# Side-chain swaps in a minibinder against an AraC family regulator

The target was an AraC family transcriptional regulator from Rhodobacterales, or possibly one domain of it.

Target sequence: MPEWTKSPARPVRIAFLLFDEFSNLCLANCIEPLRAANTLTHANAFDWRIVTMDGRTGRSSSGLDILASAALSQVGAVDYLFVLASYAHESHDTSANRRMLRAAARRAEVTVGLDSGPWLLASAGLLSGRRATVHWDLLDAFTERFLDVEASQARVLKDGPFMTCAGAMSALDLTLDLIAEHLGLSARLDVEALFLHGDPPVGKADEAVADPMVRRALAVMRETVERPLPLKQLAKRLSCQPRTLDRHFRARLGAPPGTVYRHLRLSAARKLIEDSRQSISEIALRCGYDSPAAMTRAIRQVYGATPSALRRK

Starting binder sequence: MRRRRRFSKRFFKIMLKNHPDDFPDFIEFIREVFGDDDDDDGDDDIDFSNFTFEELRKFFIKFLREKRR

Predicted starting complex, target first:
């Protein structure tokens, strides 16, 4: 069952292992959503570090240098080890690197291969007998090279302690799934709103995507933030009974529609507080609150900070 | 037909190159599943020309999963 809100007992520890010629876009699609999740919760929910095999700077395929905080051998236990490689992946497939990857994977709860990273994991023997994907450009060669891996064309796959994804946009999907896993769907929705603003989520739905009724309800809720609909009227617009809407929301989001609607209005208020110079009174009106005090109490209860604190750098 | 046999030979070439330690046990696994007990002339090789590359790969993955247990 999905959970609307949760907190990890301790910070989720992540190591990002970069191999030269890695994709900056792939890395950004992992780190930036995690940073946003930390900011929105005012907590250090995700704690990450950048590492390379030898501790030297990692150079991306676009020529950007990323400083490493440590060599891989200096990293202790982590919840996630992300392995980022892209071009020139075969140059990284050495006996020494395979040994170091195996050792690091033993210290990680989950090892995640991104882009050409699954190739390096497979070569180290870590994906033996498991389902995996890899960058689409490599899939045919990967399938023939690693007979012991059940390779398939997918954006993201999880099999036991291993996850694999095909590329930079799949890395964003995977990372949003991790945010939902550790912080709940409310945090995932908040992070999605920051990164996908202006792009409707409606259209092509993945097989793993939520209930069409819930998607339509969320769209209506977002469009009516300033003048929230009573739940009976929302259900009528969706051609369903309120009890049906409630059942679907609890099943797919882990919360009743009223709770989700209030959260979406509050998330919109937070965005205006952080991104605009509008007065608290104007924001309260635009987000359907009866008073600035009511909105301030809600912001404080959900985000742990006053509106003034959210505006402070 | 010839394309099919070439895929079978390619599979075993790749297996010997990349998975040499598993080769003897995999051959035994295949013989246990598909072997003919009536052939006692010491030439009991299975004709792999009837299997595609993907069929052999599926058998190999099945073998590996059973070995892990």
């Amino acid at each position: 069952m999905p959970e609307w809100t949760k907190s990890p007992a301790r910070p989720v520890r992540i190591a990002f292992l970069l191999f030269d010629e890695f994709s900056n876009l792939c890395l950004a699609n992992c780190i930036e959503p995690l940073r946003a999740a930390n900011t929105l919760t005012h907590a250090n929910a995700f704690d990450w570090r950048i590492v390379t095999m030898d501790g030297r700077t990692g150079r991306s395929s676009s020529g950007l240098d990323i400083l490493a905080s440590a060599a891989l051998s200096q990293v202790g236990a982590v919840d996630y080890l992300f392995v980022l490689a892209s071009y020139a992946h075969e140059s990284h497939d050495t006996s020494a690197n395979r040994r170091m990857l195996r050792a690091a994977a033993r210290r990680a709860e989950v090892t995640v291969g991104l882009d050409s990273g699954p190739w390096l994991l497979a070569s180290a023997g870590l994906l033996s007998g498991r389902r995996a994907t890899v960058h689409w450009d490599l899939l045919d060669a990967f399938t023939e090279r690693f007979l012991d891996v059940e390779a398939s064309q997918a954006r993201v796959l999880k099999d036991g302690p291993f996850m694999t994804c095909a590329g930079a946009m799949s890395a964003l999907d995977l990372t949003l799934d991790l945010i939902a896993e550790h912080l709940g769907l409310s945090a995932r929705l908040d992070v999605e709103a920051l990164f996908l603003h202006g792009d409707p989520p409606v259209g092509k739905a993945d097989e793993a995507v939520a209930d069409p009724m819930v998607r339509r309800a969320l769209a209506v809720m977002r469009e009516t933030v300033e003048r929230p609909l009573p739940l009976k009227q929302l259900a009528k617009r969706l051609s369903c009974q309120p009890r049906t809407l409630d059942r679907h929301f609890r099943a797919r989001l882990g919360a009743p529609p009223g709770t989700v609607y209030r959260h979406l209005r509050l998330s919109a208020a937070r965005k205006l507080i952080e991104d605009s110079r509008q007065s608290i009174s104007e924001i309260a009106l635009r987000c359907g609150y009866d008073s600035p005090a009511a909105m301030t109490r809600a912001i404080r209860q959900v985000y742990g900070a006053t509106p003034s604190a959210l505006r402070r750098k | 037909m010839r394309r099919r046999r070439r895929f079978s030979k390619r599979f075993f070439k790749i297996m010997l190159k990349n998975h040499p330690d598993d080769f003897p046990d995999f051959i035994e696994f295949i013989r246990e599943v598909f072997g003919d007990d009536d052939d006692d002339d010491g030439d009991d090789d299975i004709d792999f020309s009837n299997f595609t590359f993907e069929e052999l790969r599926k058998f190999f993955i099945k073998f590996l999963r059973e070995k892990r247990r």

The target site comprised a helical stretch, T143 to R145, and loop residues S128 to R131 and F146 to A151. There, hydrophobic L147 lay among acidic E144, D148 and E150. The 69-residue binder faced it with helix 1, the following loop and helix 3. All residues numbered above 69 belong to the target. Structures and binding effects alike were computed, so they are plausible estimates and not measurements.

## 1. F11T/M15R/F53D

Binder F11 (helix 1) and F53 (helix 3) rested against target L147, which M15 (helix 1) only grazed. The interface after these swaps was predicted to be less stable, and they were dropped. The mutant could not be placed reliably, but surrounding a leucine with polar groups probably sacrificed hydrophobic packing.

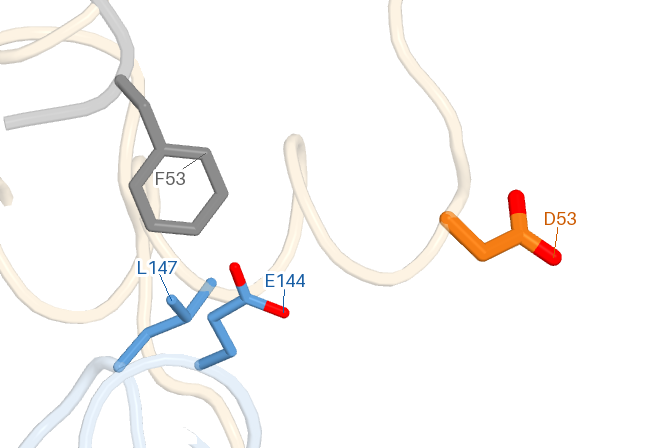
F53D overlaid on the earlier pose near target E144 and L147, with the old side chain gray, the new one orange and target residues blue. These views use one predicted model apiece and draw its polar contacts as dashes; some don't hold up in repeat predictions, and the text doesn't count them.

## 2. R57E

R57, in helix 3, lay against target T143 and L147 and hydrogen-bonded to the V149 backbone. The computed effect of R57E on binding was detrimental, and arginine stayed. No dependable pose emerged. Glutamate cannot donate a hydrogen bond to a backbone carbonyl, and the acidic surroundings may have repelled it.

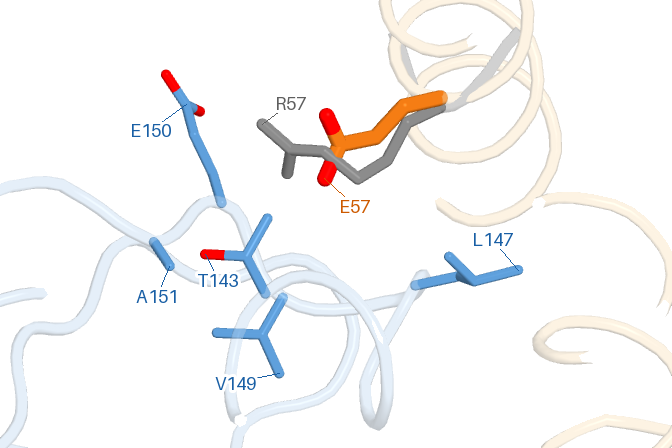
R57E overlaid on the earlier pose, with target T143, L147, V149 and E150.

## 3. F11R

Binder F11 contacted target L147. The sequence containing F11R was predicted to bind about as tightly as the start and was not kept. R11 still touched L147 and formed a salt bridge with E144. Binder M15 settled against L147 and H19 gained hydrogen bonds to S128 and D148, but R10 and I14 lost E144, and N18 lost R145. Gains and losses apparently cancelled.

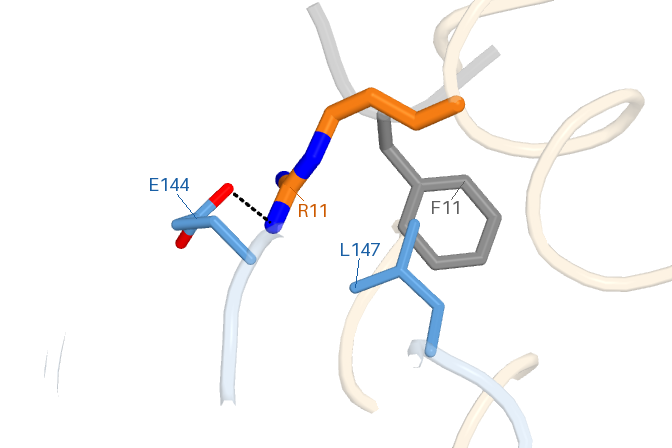
F11R beside target E144 and L147.

## 4. F53V

The binder's F53 ring leaned on target L147. In the F53V mutant, the modelled hold on the target was about unchanged, and F53 remained. The pose was uncertain, so contacts could not explain this tolerance.

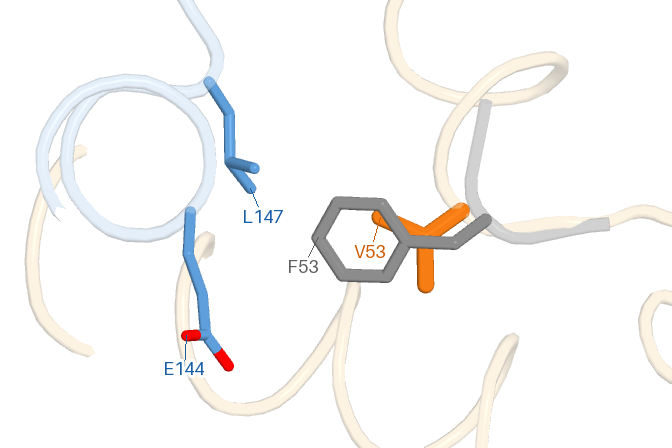
F53V beside target E144 and L147.

## 5. H19Y

H19, in the loop after helix 1, touched target L147 and D148. H19Y was predicted to make a better binder and became the running best. Y19 kept both contacts and added hydrogen bonds to both backbones and to the D148 side chain, although binder R68 lost its bond to S128. The longer, hydroxyl-tipped ring probably reached polar groups that histidine had left unpaired.

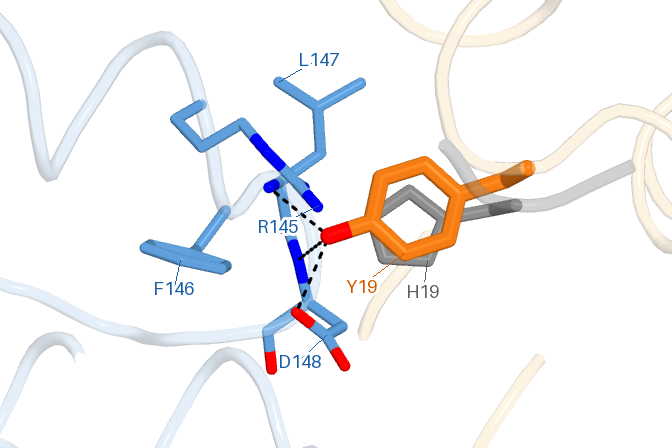
H19Y with target R145, F146, L147 and D148.

## 6. F11I/L64M/R65N

Binder F11 met target L147, while in helix 3, L64 touched D148 and R65 hydrogen-bonded to the G129 backbone. The predicted interface after these swaps was far less stable, and they were discarded. No reliable pose was found. Asparagine may have been too short to replace R65, but the swaps could not be judged separately.

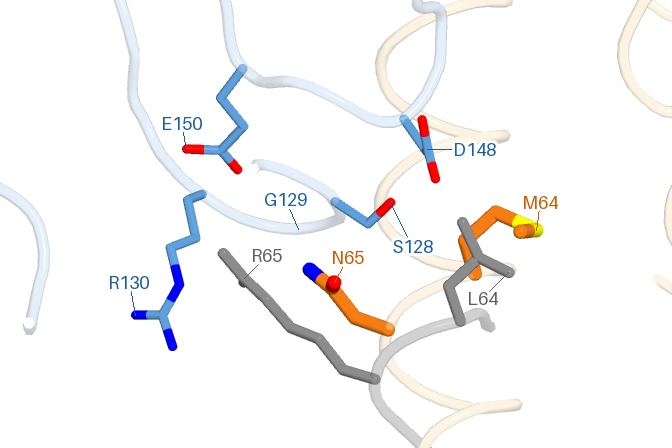
R65N and L64M with target S128, G129, R130, D148 and E150.

## 7. F53V

The swap of F53, which contacted target L147, was repeated with Y19 present. Its computed effect on binding was roughly neutral, and the running best stood. V53 made no lasting target contact, suggesting that the ring's packing was dispensable while other residues covered L147.

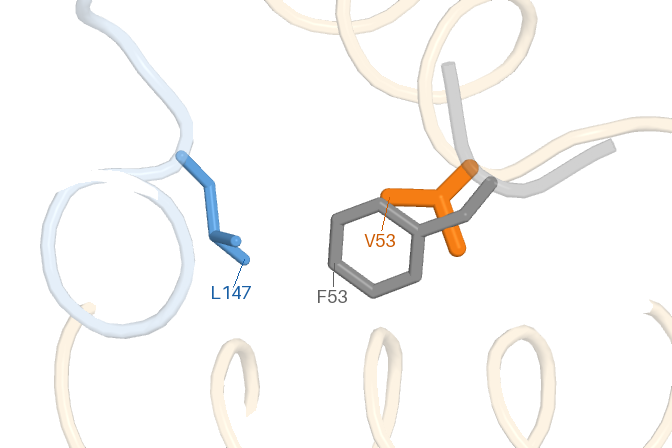
F53V near target L147.

## 8. R10D/R57I/R65S

R10, in helix 1, formed a salt bridge with target E144. R57 touched T143 and L147 and bonded to the backbones of T143, F146 and V149, as R65 did to that of G129. The mutant was predicted to bind far more loosely and was rejected. Its placement was unresolved. Removing these arginines probably cost both hydrogen bonds and attraction to the acidic site.

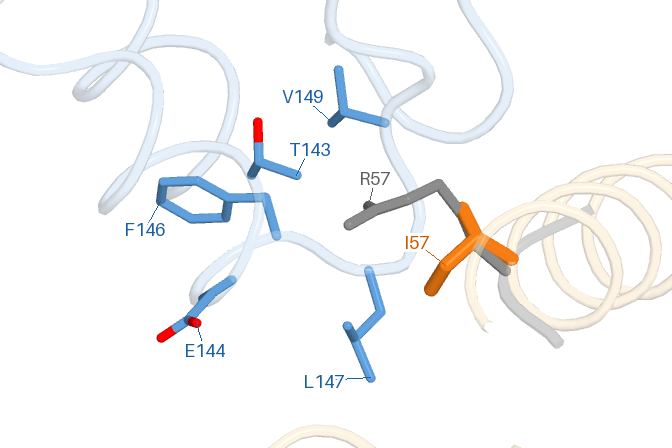
R57I overlaid on the earlier pose, with target T143, F146, L147 and V149.

## 9. Y19W

Binder Y19 nestled against target L147 and D148 and hydrogen-bonded to both. In the Y19W mutant, the expected hold was far weaker, so tyrosine stayed. No trustworthy pose resulted. Tryptophan is bulkier and lacks the hydroxyl, so it probably could not reproduce tyrosine's fit.

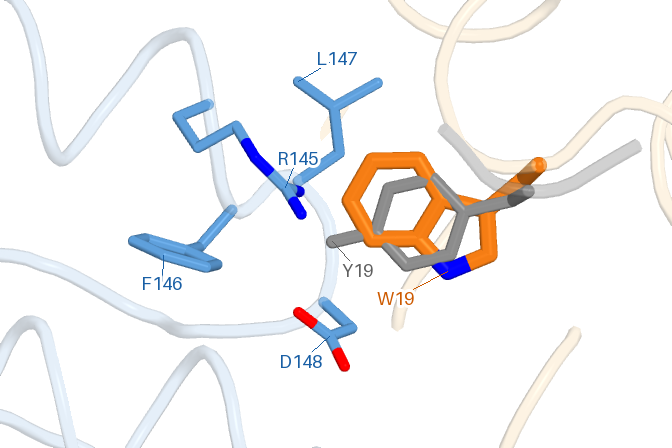
Y19W with target R145, F146, L147 and D148.

## 10. F11Y/R57E/R65M

Binder F11 touched target L147, R57 bonded to the backbone around it, and R65 bonded to G129. Against the running best, these swaps were predicted to give a far poorer binder and were dropped. The new contacts were uncertain. R57E, already unfavorable alone, was a likely contributor, and methionine could not supply R65's hydrogen bond.

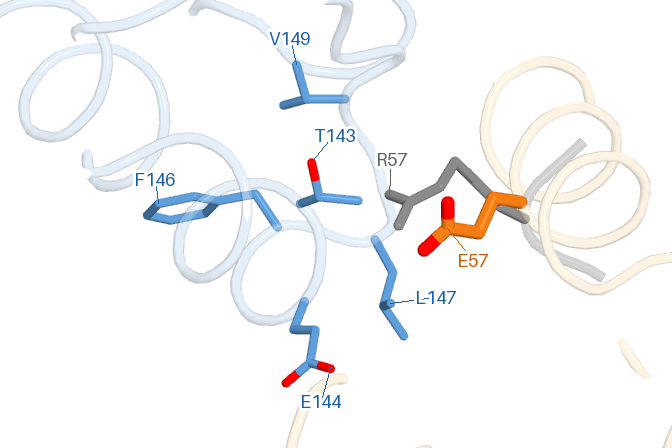
R57E overlaid on the earlier pose, with target T143, E144, F146, L147 and V149.

## 11. R57K

Binder R57 bonded to the backbones of target T143, F146 and V149 while lying against T143 and L147. The modelled interface after R57K was more stable, and the swap joined H19Y in the running best. K57 preserved all these contacts, and binder N18 gained a hydrogen bond to R145. Lysine's compact ammonium group may have fitted the clustered carbonyls better than arginine's broad tip.

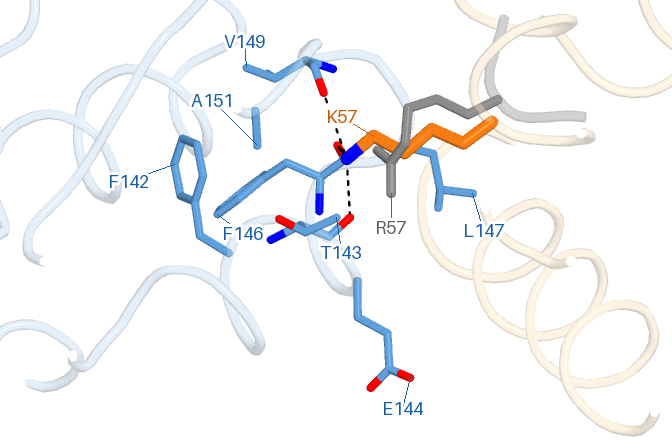
R57K with target T143, F146, L147 and V149.

## 12. R10M/F53R/R65Q

Binder R10 paired with target E144, F53 touched E144 and L147, and R65 bonded to G129 and paired with E150. The computed effect of the swaps was strongly detrimental, and none was kept. The pose was unclear, but losing both salt bridges and placing a charge beside L147 could each have contributed.

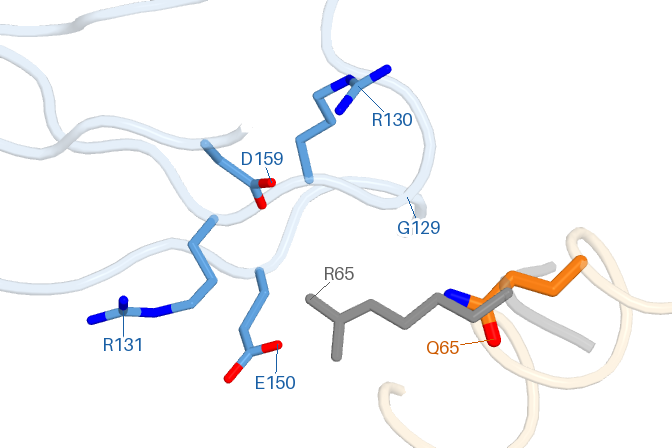
R65Q with target G129, R130, R131 and E150.

## 13. Y19F/F53Y/I61P

Binder Y19 bonded to target L147 and D148, F53 touched E144 and L147, and I61 (helix 3) lay across D148, V149 and E150. The mutant was predicted to bind much more loosely and was set aside. It had no well-defined placement. Proline may have disrupted helix 3, and F19 lacked the bonding hydroxyl, though neither effect was isolated.

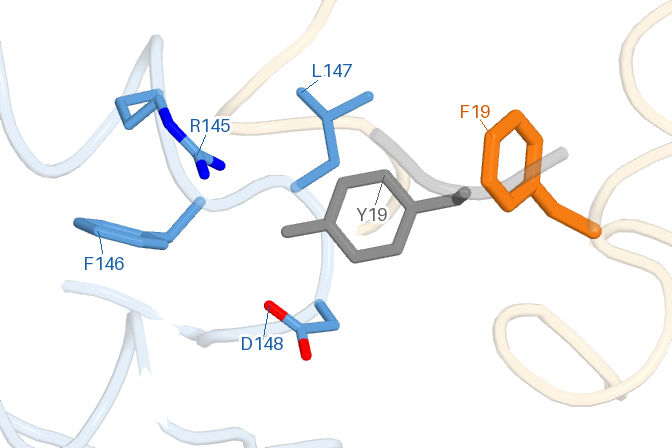
Y19F overlaid on the earlier pose, with target R145, F146, L147 and D148.

## 14. F11I/N18Q/F60A

Binder F11 touched target L147, N18 (helix 1) hydrogen-bonded to R145, and F60 (helix 3) covered L147 and D148. In this mutant, the modelled hold was far weaker, leaving the running best unchanged. No credible pose was obtained. Removing two aromatic rings plausibly hollowed out the packing around L147.

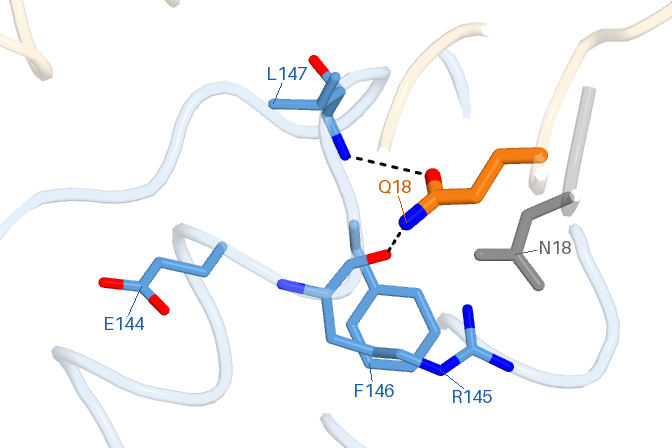
N18Q with target E144, R145, F146 and L147.

## 15. I14L/L64I/R68N

I14 (helix 1) touched target E144 and L147, and L64 touched D148. R68 (helix 3) bonded to the S128 backbone but sat near the like-charged R130. Together, the swaps were predicted to make a better binder, and all entered the running best.

L14 touched only E144, I64 stayed on D148, and N68 merely brushed S128 and G129. Binder Y19 gained packing with F146, and R65 with G129, whereas R10 lost its packing with E144 and N18 its bond to R145. Relief of repulsion from R130 may have helped, but no single swap could be credited.

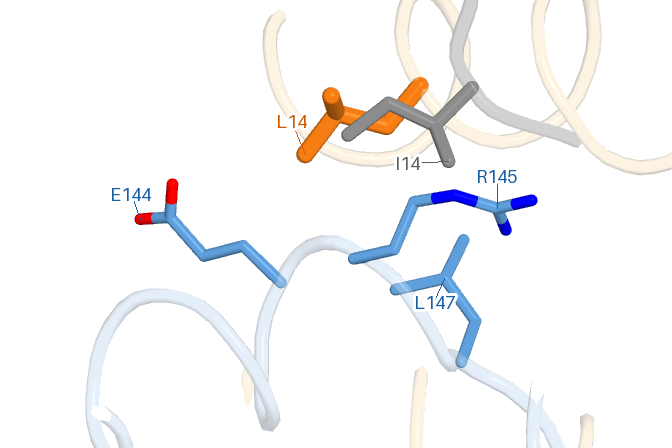
I14L with target E144, R145 and L147.

## 16. K17E/N18H/E55L

Binder N18 rested on target R145, while K17 (helix 1) and E55 (helix 3) had no persistent target contact. The predicted interface after the swaps was about as stable as before, and they were not adopted. H18 still touched R145 and the other two stayed off the target, probably explaining the neutral result.

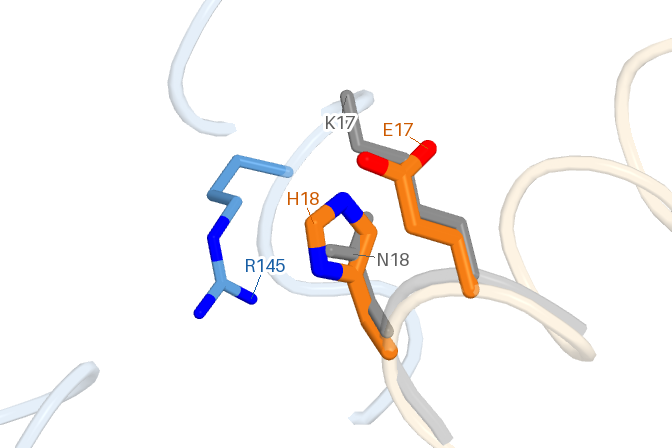
N18H and K17E with target R145.

## The final design and the target's preferences

The best design carried I14L/H19Y/R57K/L64I/R68N. It was predicted to bind far better than the start, with a confidently modelled interface.

Final binder sequence: MRRRRRFSKRFFKLMLKNYPDDFPDFIEFIREVFGDDDDDDGDDDIDFSNFTFEELKKFFIKFIREKNR

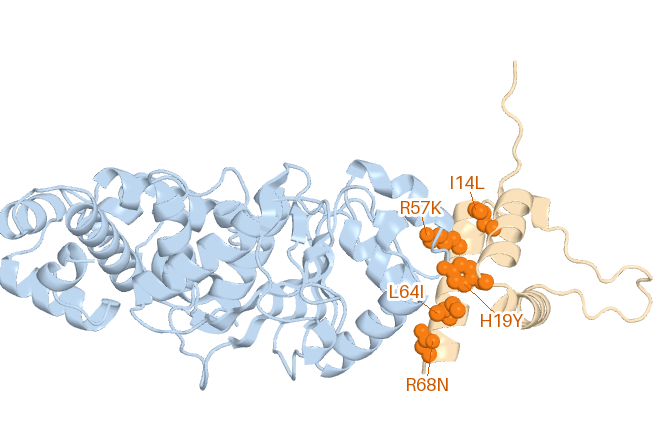
The final complex, with the target pale blue, the binder pale orange and side chains differing from the start as orange spheres.

The predictions favored hydrogen-bond donors fitted to the target backbone from T143 to V149. Single swaps gave the clearest evidence: tyrosine surpassed histidine and tryptophan at binder position 19, and lysine surpassed arginine at 57, where glutamate was unfavorable.

They also favored hydrophobic cover over target L147 to E150, supplied by binder F11, F53, F60, I61 and I64. Not every ring was essential, since arginine was tolerated at 11 and valine at 53. Binder R10 and R65 offered positive partners for target E144 and E150. Every mutant lacking R65 fared far worse, although each carried other swaps.

With the same caveat about combined swaps, the predictions favored a neutral residue at 68, near target R130, and argued against a charge at 53, a small side chain at 60 and proline within helix 3.